# Shaping a minibinder for a zinicin-like metallopeptidase

The target is a zinicin-like metallopeptidase from Peptoniphilaceae, or possibly one domain of it.

Target sequence: MKVQEAVMDDRFDEMAEILDDAVDALPQEYLNGLNGGVLFSRKAIHDEEFNELYILGHYRVMGTVRAIELYYGSFMALFGHLPHEDLAYQLKETLYHELTHHLETLAGENDLELDDLAFMERYRRENE

Its binding site is mostly helical and mixes aromatic and aliphatic side chains with glutamates. The 63-residue minibinder lays two helices against this surface.

Starting binder sequence: MSRPIIEFLLEIFRESVARLRRQQEAERSGAARSSETERRRAQRQLEDDLALIELLERERRAQ

A model of the two together, with the target as the first chain:
């Protein structure tokens, strides 16, 4: 029992706490439409083109579900040696990267309807 | 996307770019060490951050 506890420390709970705090600190409107939430998986995901490179997260749209998924195994492979503060920086930067994709996707969905009309009006005026 | 959200994200990625550039300079000058894999990852991250800044600046101008 105690031998298993002496094996290399697992930083999953440390990172999950950082992530929970980061999400809780965001204004509610930044999370609008993220109905799948922010998921923290133990997986390590490799880049398909460069297998030695790790993917830290994905923004996923599956039907009506939109989620951010972050990969603990990938973070450990790249950043497992970093002290808490530096690891927290990397985790939050990745979260904000995926959040930007979410917010841009939502803006694009609304903007496509309005921007199409505005674009066609400007196009027509300039090419008459 | 609202202007406060755009400004929040711009600040994050501009700081990320600044950090990455400082690290690259430290490596170039010999003040820091890195593997080729670490340098490749950092360069890709820098390029991604710059692309997101460009996107966010375009969104800001459209507001």
């Amino acid at each position: 029992m105690k031998v298993q506890e002496a094996v290399m420390d697992d930083r999953f709970d440390e990172m999950a706490e950082i992530l929970d705090d980061a999400v809780d600190a965001l204004p509610q409107e930044y999370l609008n439409g993220l109905n799948g939430g922010v998921l923290f998986s133990r997986k390590a995901i490799h880049d398909e083109e460069f297998n030695e490179l790790y993917i830290l997260g994905h923004y996923r749209v599956m039907g009506t579900v939109r989620a951010i998924e972050l990969y603990y195994g990938s973070f450990m492979a790249l950043f497992g040696h970093l002290p808490h503060e530096d690891l927290a920086y990397q985790l939050k930067e990745t979260l904000y990267h995926e959040l930007t994709h979410h917010l841009e996707t939502l803006a694009g969905e609304n903007d496509l309807e309005l921007d199409d009309l505005a674009f066609m009006e400007r196009y027509r005026r300039e090419n008459e | 996307m609202s202007r406060p959200i755009i400004e929040f994200l711009l600040e994050i990625f501009r700081e990320s770019v600044a950090r990455l550039r400082r690290q690259q300079e430290a490596e170039r000058s010999g003040a820091a060490r890195s593997s080729e894999t670490e340098r490749r990852r950092a360069q890709r991250q820098l390029e991604d951050d710059l692309a997101l800044i460009e996107l966010l600046e375009r969104e800001r101008r459209a507001q």

At the start, binder helix 1 rests on target residues including Y30, Y89 and Y96, while helix 2 runs from target L78 and F79 past E93 to T100 and E104. All structures and outcomes here are computed predictions, untested in the laboratory.

Substitutions are always in the binder. Each variant is made from and compared with the baseline, the best design up to that point.

## 1. I12→M

Binder I12, in helix 1, leans on target Y96. What happens with methionine in its place?

The calculation disfavors the variant and cannot place it reliably on the target. A flexible side chain may support the tyrosine ring less well.

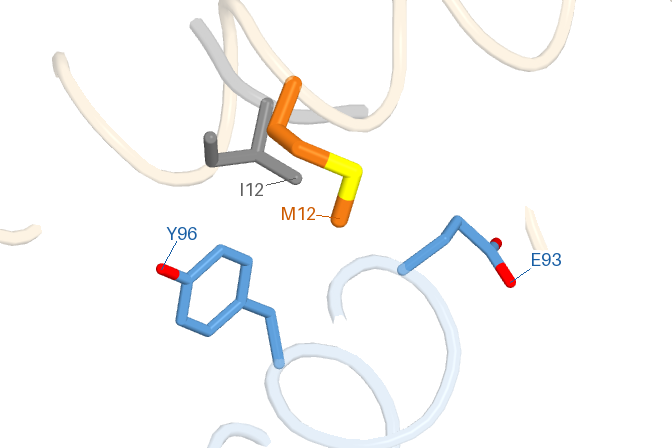
I12→M near target E93 and Y96, with the old side chain gray, the new one orange and target residues blue. Each close-up shows one of several predicted models, with close polar atoms joined by dashes; the text follows the consensus of the predictions, so the two can differ.

## 2. I12→F/F13→Y

Binder I12 touches target Y96, and its neighbor F13 touches target Y96 and H97. How does a phenylalanine and tyrosine pair fare here?

The pair is disfavored, and no dependable binding geometry emerges. Either the added bulk at 12 or the hydroxyl at 13 could be responsible.

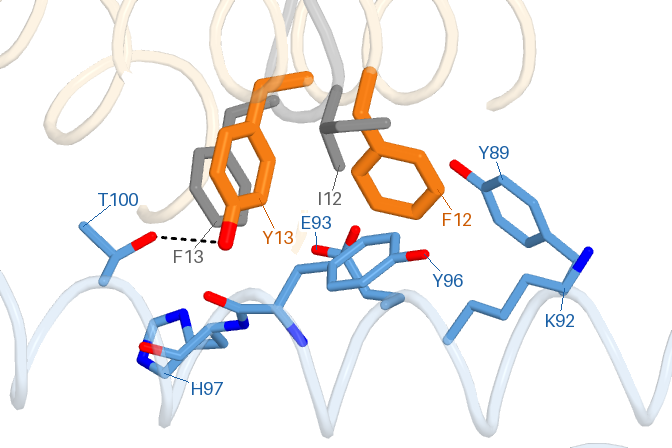
I12→F/F13→Y beside target Y89, K92, E93, Y96, H97 and T100.

## 3. S16→N

Further along helix 1, binder S16 only grazes target Y89 and E93. Does a longer polar side chain suit this spot?

Asparagine is disfavored by the calculation. The binder's placement becomes uncertain, perhaps because the amide needs more room than serine's hydroxyl.

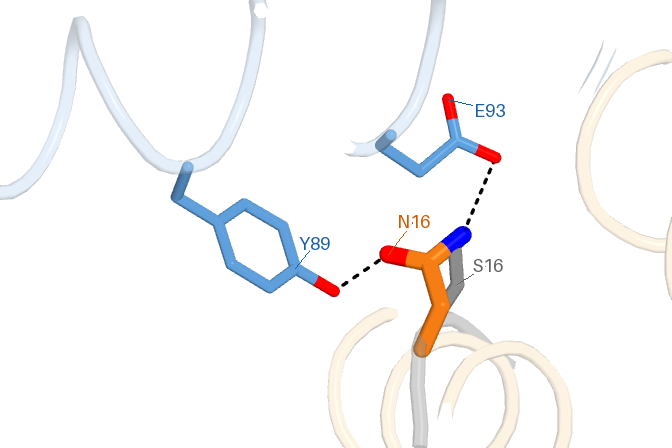
S16→N with target Y89 and E93.

## 4. I12→F

What if binder I12, which contacts target Y96, becomes phenylalanine with no other change?

The calculation strongly favors this variant, and it becomes the baseline. F12 keeps the contact with target Y96 and also reaches Y89, K92 and E93. Its broad ring probably fills the space among the tyrosines and the carbon stems of the charged residues. Nearby, binder L9 moves from target T100 to Y96. In hindsight, F13→Y looks like the liability in variant 2.

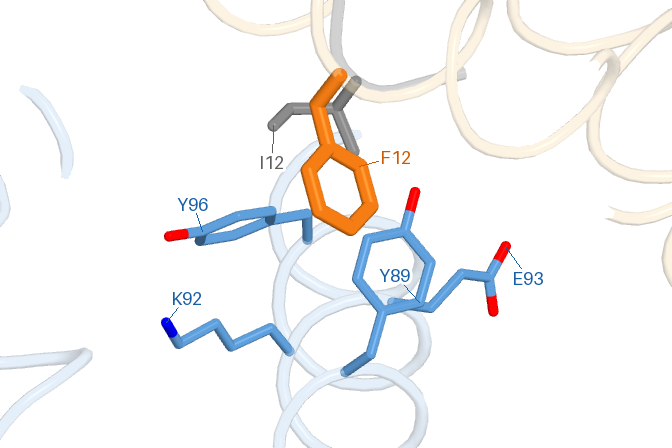
I12→F among target Y89, K92, E93 and Y96.

## 5. F13→H

Binder F13 now lies against target E93, Y96 and H97. Can histidine's ring do the same job?

It is strongly disfavored, leaving no trustworthy model of the complex. The smaller, more polar ring may be a poor match for this contact.

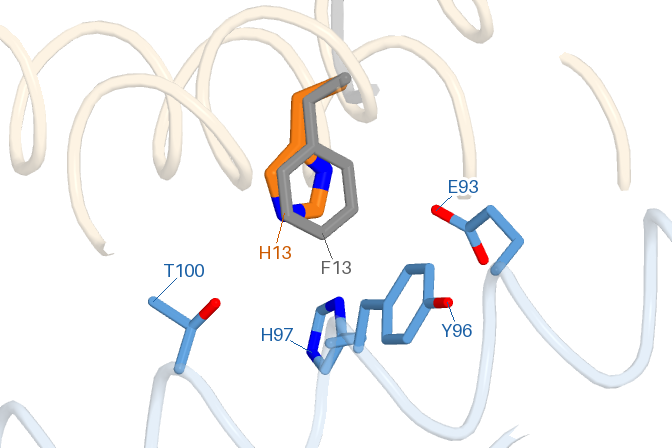
F13→H laid onto the baseline's pose, with target E93, Y96, H97 and T100.

## 6. F13→L

Leucine is nonpolar but has no ring. How does it compare with binder F13 against target E93, Y96 and H97?

The calculation strongly disfavors it and finds no convincing placement. Together with tyrosine and histidine, this suggests that position 13 needs a side chain that is both aromatic and nonpolar.

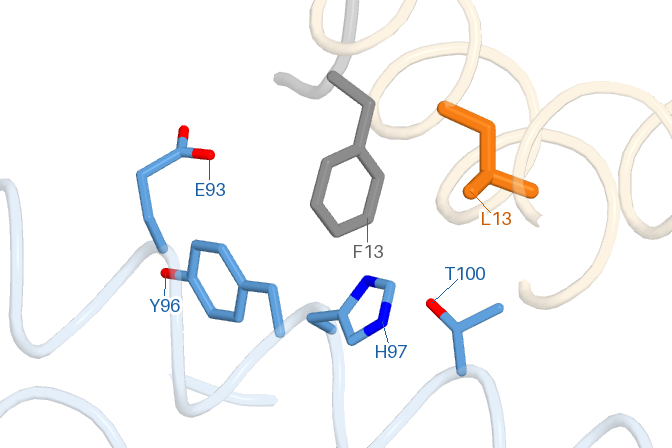
F13→L near target E93, Y96, H97 and T100.

## 7. I5→G/L55→Y

Binder I5 in helix 1 meets target Y30, and binder L55 in helix 2 meets target E104. What follows from removing one side chain and enlarging the other?

This combination is strongly disfavored, with an unresolved binding arrangement. Glycine gives up packing and tends to destabilize helices, while tyrosine might crowd its neighbors, but the effects cannot be separated.

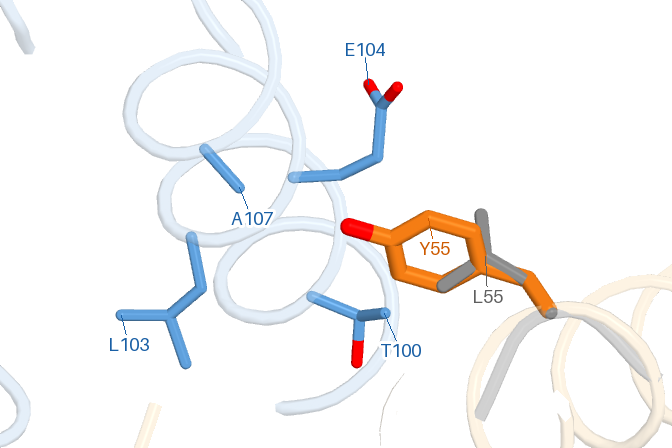
L55→Y laid onto the baseline's pose, with target T100, L103, E104 and A107.

## 8. R41→V

In helix 2, binder R41 rests on target L78. How does a short, uncharged side chain fare there?

Valine is favored by the calculation and joins F12 in the baseline. V41 contacts both target L78 and F79, a hydrophobic patch that plausibly suits a compact nonpolar group better than a long charged one.

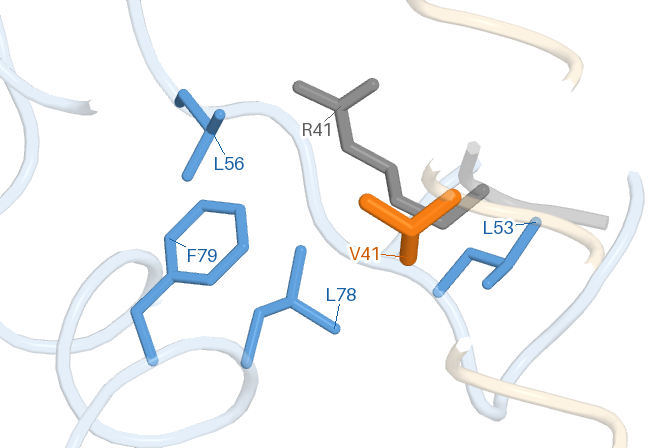
R41→V with target L53, L56, L78 and F79.

## 9. F12→R/F13→A

Binder F12 spans target Y89, K92, E93 and Y96, and binder F13 also touches that last tyrosine. Can arginine and alanine stand in for them?

The calculation strongly disfavors the exchange, and the binder has no well-defined position. Losing both rings probably strips away central packing, though neither substitution can be blamed alone.

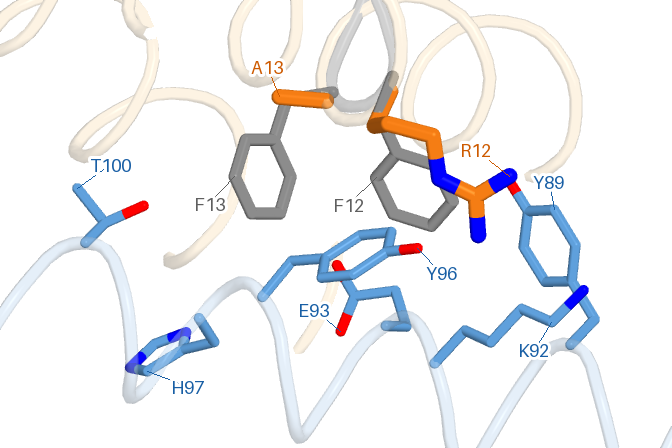
F12→R/F13→A laid onto the baseline's pose, with target Y89, K92, E93, Y96, H97 and T100.

## 10. D49→S

Binder D49, in helix 2, holds its negative charge close to that of target E93. What does neutral serine change?

The variant is disfavored. S49 hydrogen-bonds to target E93, and backbone hydrogen bonds appear elsewhere, but binder F8 loses touch with target Y30. That loss may outweigh the gains, although the contacts give no clear explanation.

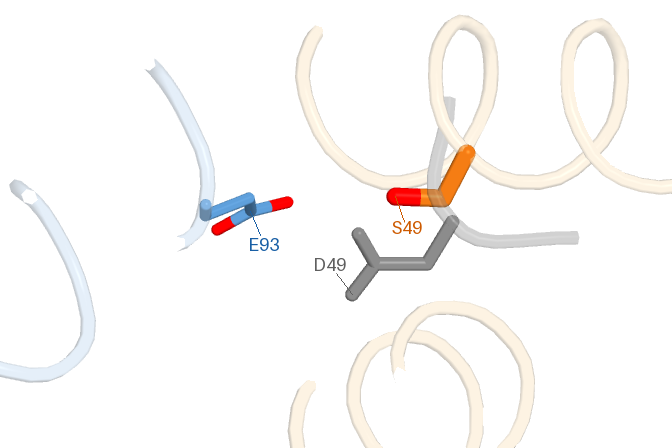
D49→S beside target E93.

## 11. R44→F/D49→F

On helix 2, binder R44 forms a salt bridge with target D47 and touches target F50, while binder D49 sits near target E93. What if both become phenylalanine?

The calculation favors the pair, and both enter the baseline. F49 lies against target E93, whereas F44 has no consistent partner. Binder R19 gains a salt bridge to target E93, and binder S16 and D48 gain hydrogen bonds to target Y89 and H97, respectively. This variant alone cannot show which substitution matters.

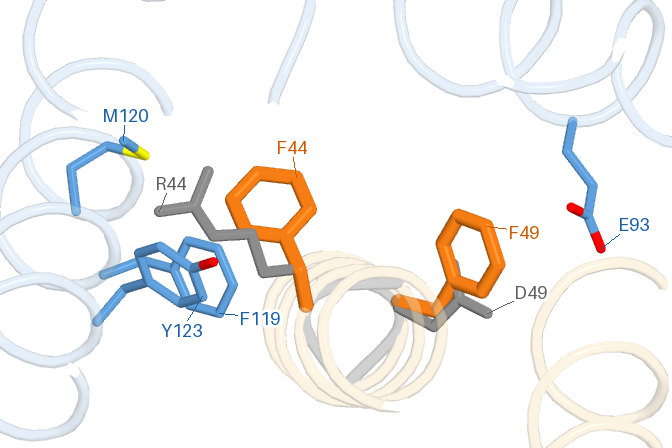
R44→F/D49→F with target E93, F119, M120 and Y123, the old binder laid onto the new pose.

## 12. F49→D

Binder F49 contacts target E93. What does restoring aspartate do while F44 stays?

The calculation is about indifferent, so the baseline keeps F49. Like charges sit together again, and the S16 hydrogen bond to target Y89 and the R19 salt bridge disappear, while binder E38 gains a hydrogen bond to target H81. This points to R44→F as the source of the preceding gain, for reasons the contacts do not reveal.

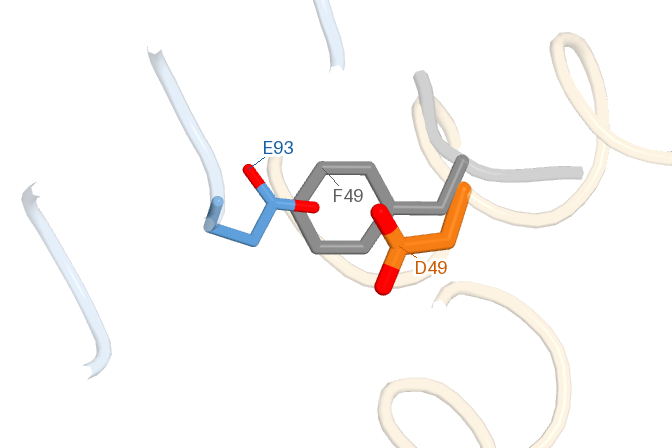
F49→D beside target E93.

## 13. F12→I/S16→V

Binder F12 nestles among target Y89, K92, E93 and Y96, and binder S16 hydrogen-bonds to target Y89 and E93. How do two branched aliphatic residues compare?

They are strongly disfavored, and no reliable complex is predicted. Isoleucine reverses the substitution of variant 4, and valine's side chain cannot hydrogen-bond, so both may contribute.

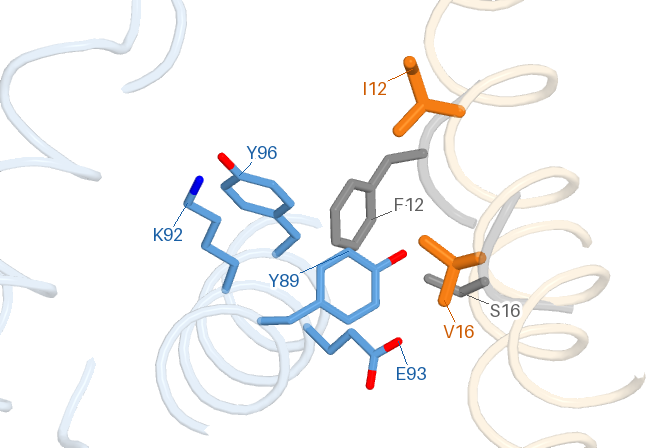
F12→I/S16→V laid onto the baseline's pose, with target Y89, K92, E93 and Y96.

## 14. F8→Y

In helix 1, binder F8 sits against target L26, Y30 and Y96. What does adding a hydroxyl do?

Tyrosine is disfavored by the calculation. Y8 keeps both aromatic contacts and adds a hydrogen bond to target Y96, but loses target L26. The new bond apparently does not repay the lost nonpolar packing.

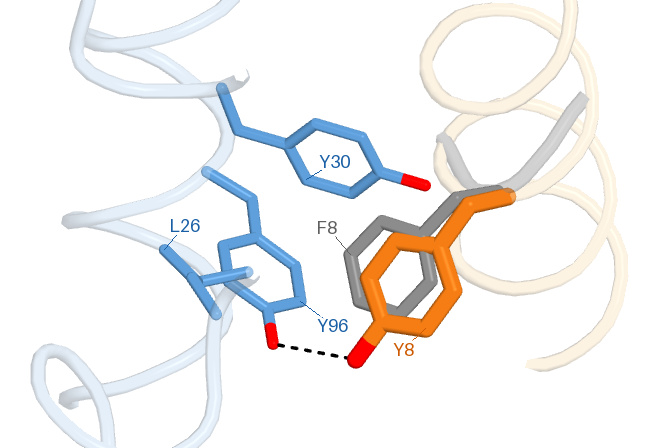
F8→Y among target L26, Y30 and Y96.

## 15. Q45→T

Binder Q45 reaches from helix 2 to hydrogen-bond with target Q90. Can a shorter polar residue serve?

The calculation strongly disfavors threonine. T45 makes no lasting contact and the binder shifts: its F13 gains target H97, but its R19 and V41 lose their links to target E93 and F79. Glutamine's reach may help hold the helix in place.

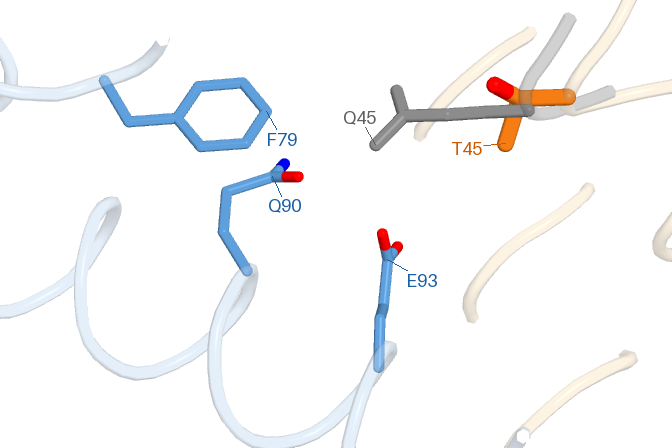
Q45→T with target F79, Q90 and E93.

## 16. I5→L/Q45→L

Binder I5 now touches target Y30, L99 and L103, while binder Q45 bonds to target Q90. How does leucine fare at both positions?

This variant is strongly disfavored. L5 retains target Y30 and L103 but loses L99, and L45 merely brushes target Q90. Poorer shape matching, the missing hydrogen bond or both could account for it.

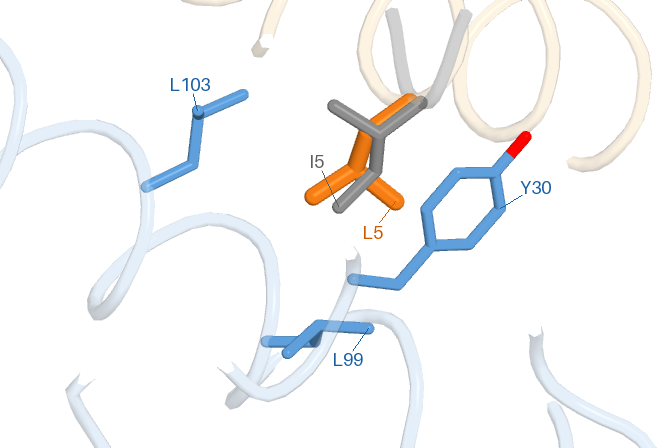
I5→L with target Y30, L99 and L103.

## 17. F44→Q

Binder F44 has no persistent contact with the target. Does changing it to glutamine matter?

Glutamine is strongly disfavored by the calculation. Q44 also lacks a steady partner. Elsewhere, binder V41 loses target F79, binder D48 trades its hydrogen bond to target H97 for packing, and binder M1 gains target L103. The ring may help seat helix 2 indirectly, but its own contacts do not explain the result.

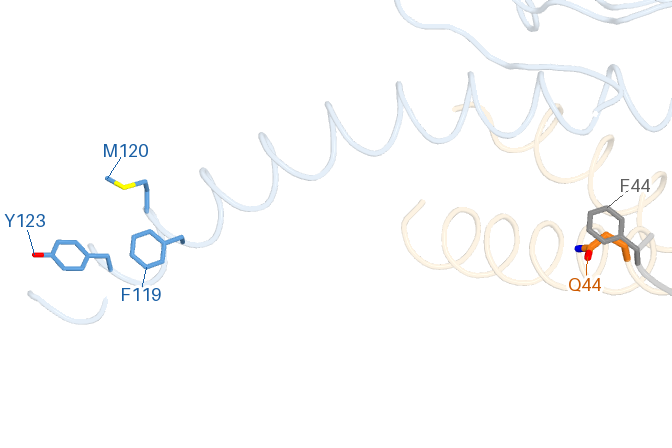
F44→Q with target F119, M120 and Y123.

## 18. L56→Q

Late in helix 2, binder L56 presses on target T100. What happens with a polar side chain of similar size?

The calculation strongly disfavors it and leaves the binder's position in doubt. Leucine probably covers threonine's methyl group, where an amide would be costly to shield from water.

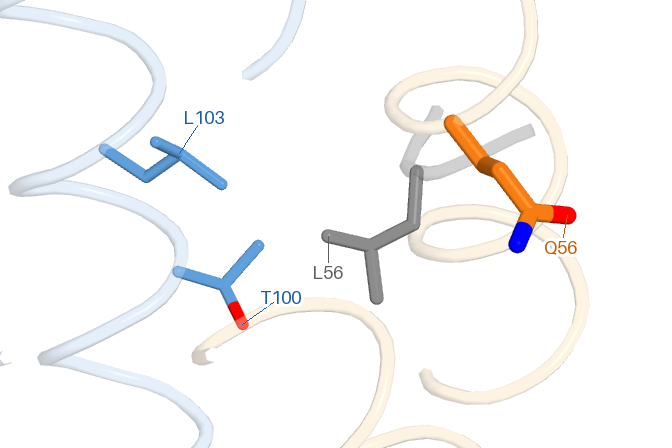
L56→Q laid onto the baseline's pose, with target T100 and L103.

## 19. L52→H

One turn earlier, binder L52 contacts target H97 and T100. Does histidine suit these neighbors?

It is strongly disfavored. H52 keeps both contacts and adds a hydrogen bond to target H97, and binder R58 gains a salt bridge to target D111. These gains do not explain the outcome, though burying a polar ring may cost more than they return.

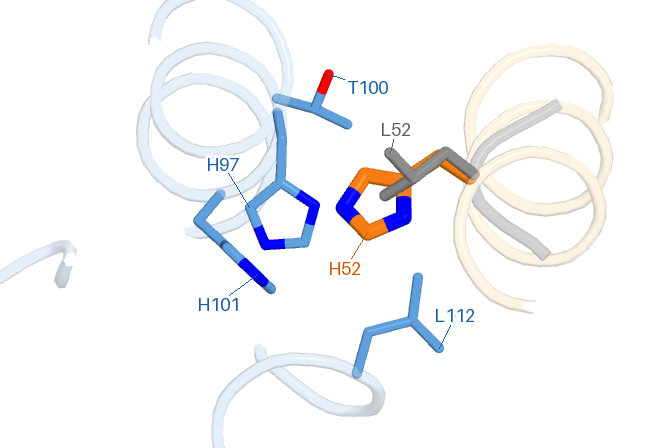
L52→H near target H97, T100, H101 and L112.

## What the target wants from a binder

The best design carries I12→F/R41→V/R44→F/D49→F. The calculation strongly favors it over the start and predicts its interface with confidence.

Final binder sequence: MSRPIIEFLLEFFRESVARLRRQQEAERSGAARSSETERRVAQFQLEDFLALIELLERERRAQ

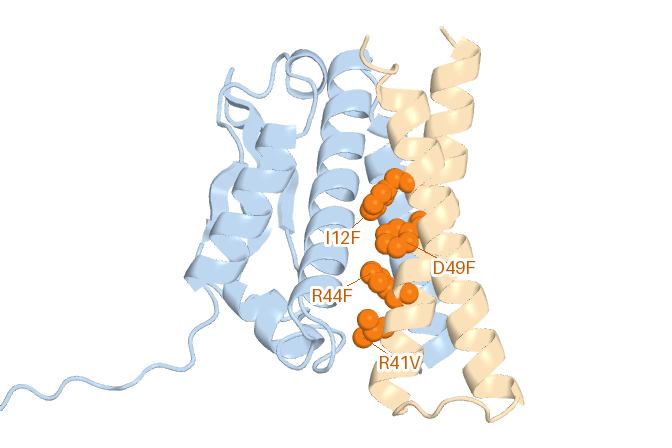
The final complex, with the target pale blue, the binder pale orange and side chains that differ from the start as orange spheres.

On binder helix 1, the predictions favor phenylalanines at 8, 12 and 13, gathered around target Y96. F12, which extends to target Y89, K92 and E93, gives the clearest single gain. Flanking the rings, binder I5 fits target Y30, L99 and L103, and the small binder S16 hydrogen-bonds to target Y89 and E93. The evidence for isoleucine at 5 comes only from paired substitutions.

On helix 2, they favor a compact hydrophobic residue at 41 against target F79, glutamine at 45 to reach target Q90, and leucines at 52 and 56 over target T100. Phenylalanine is preferred at 44 despite having no steady contact, while position 49 accepts phenylalanine or aspartate about equally.

The predictions argue against shrinking the aromatic cluster, adding hydroxyls to its rings or making those leucines polar. An extra hydrogen bond is not enough by itself: binder Y8, S49 and H52 each make one in the model, and each is disfavored.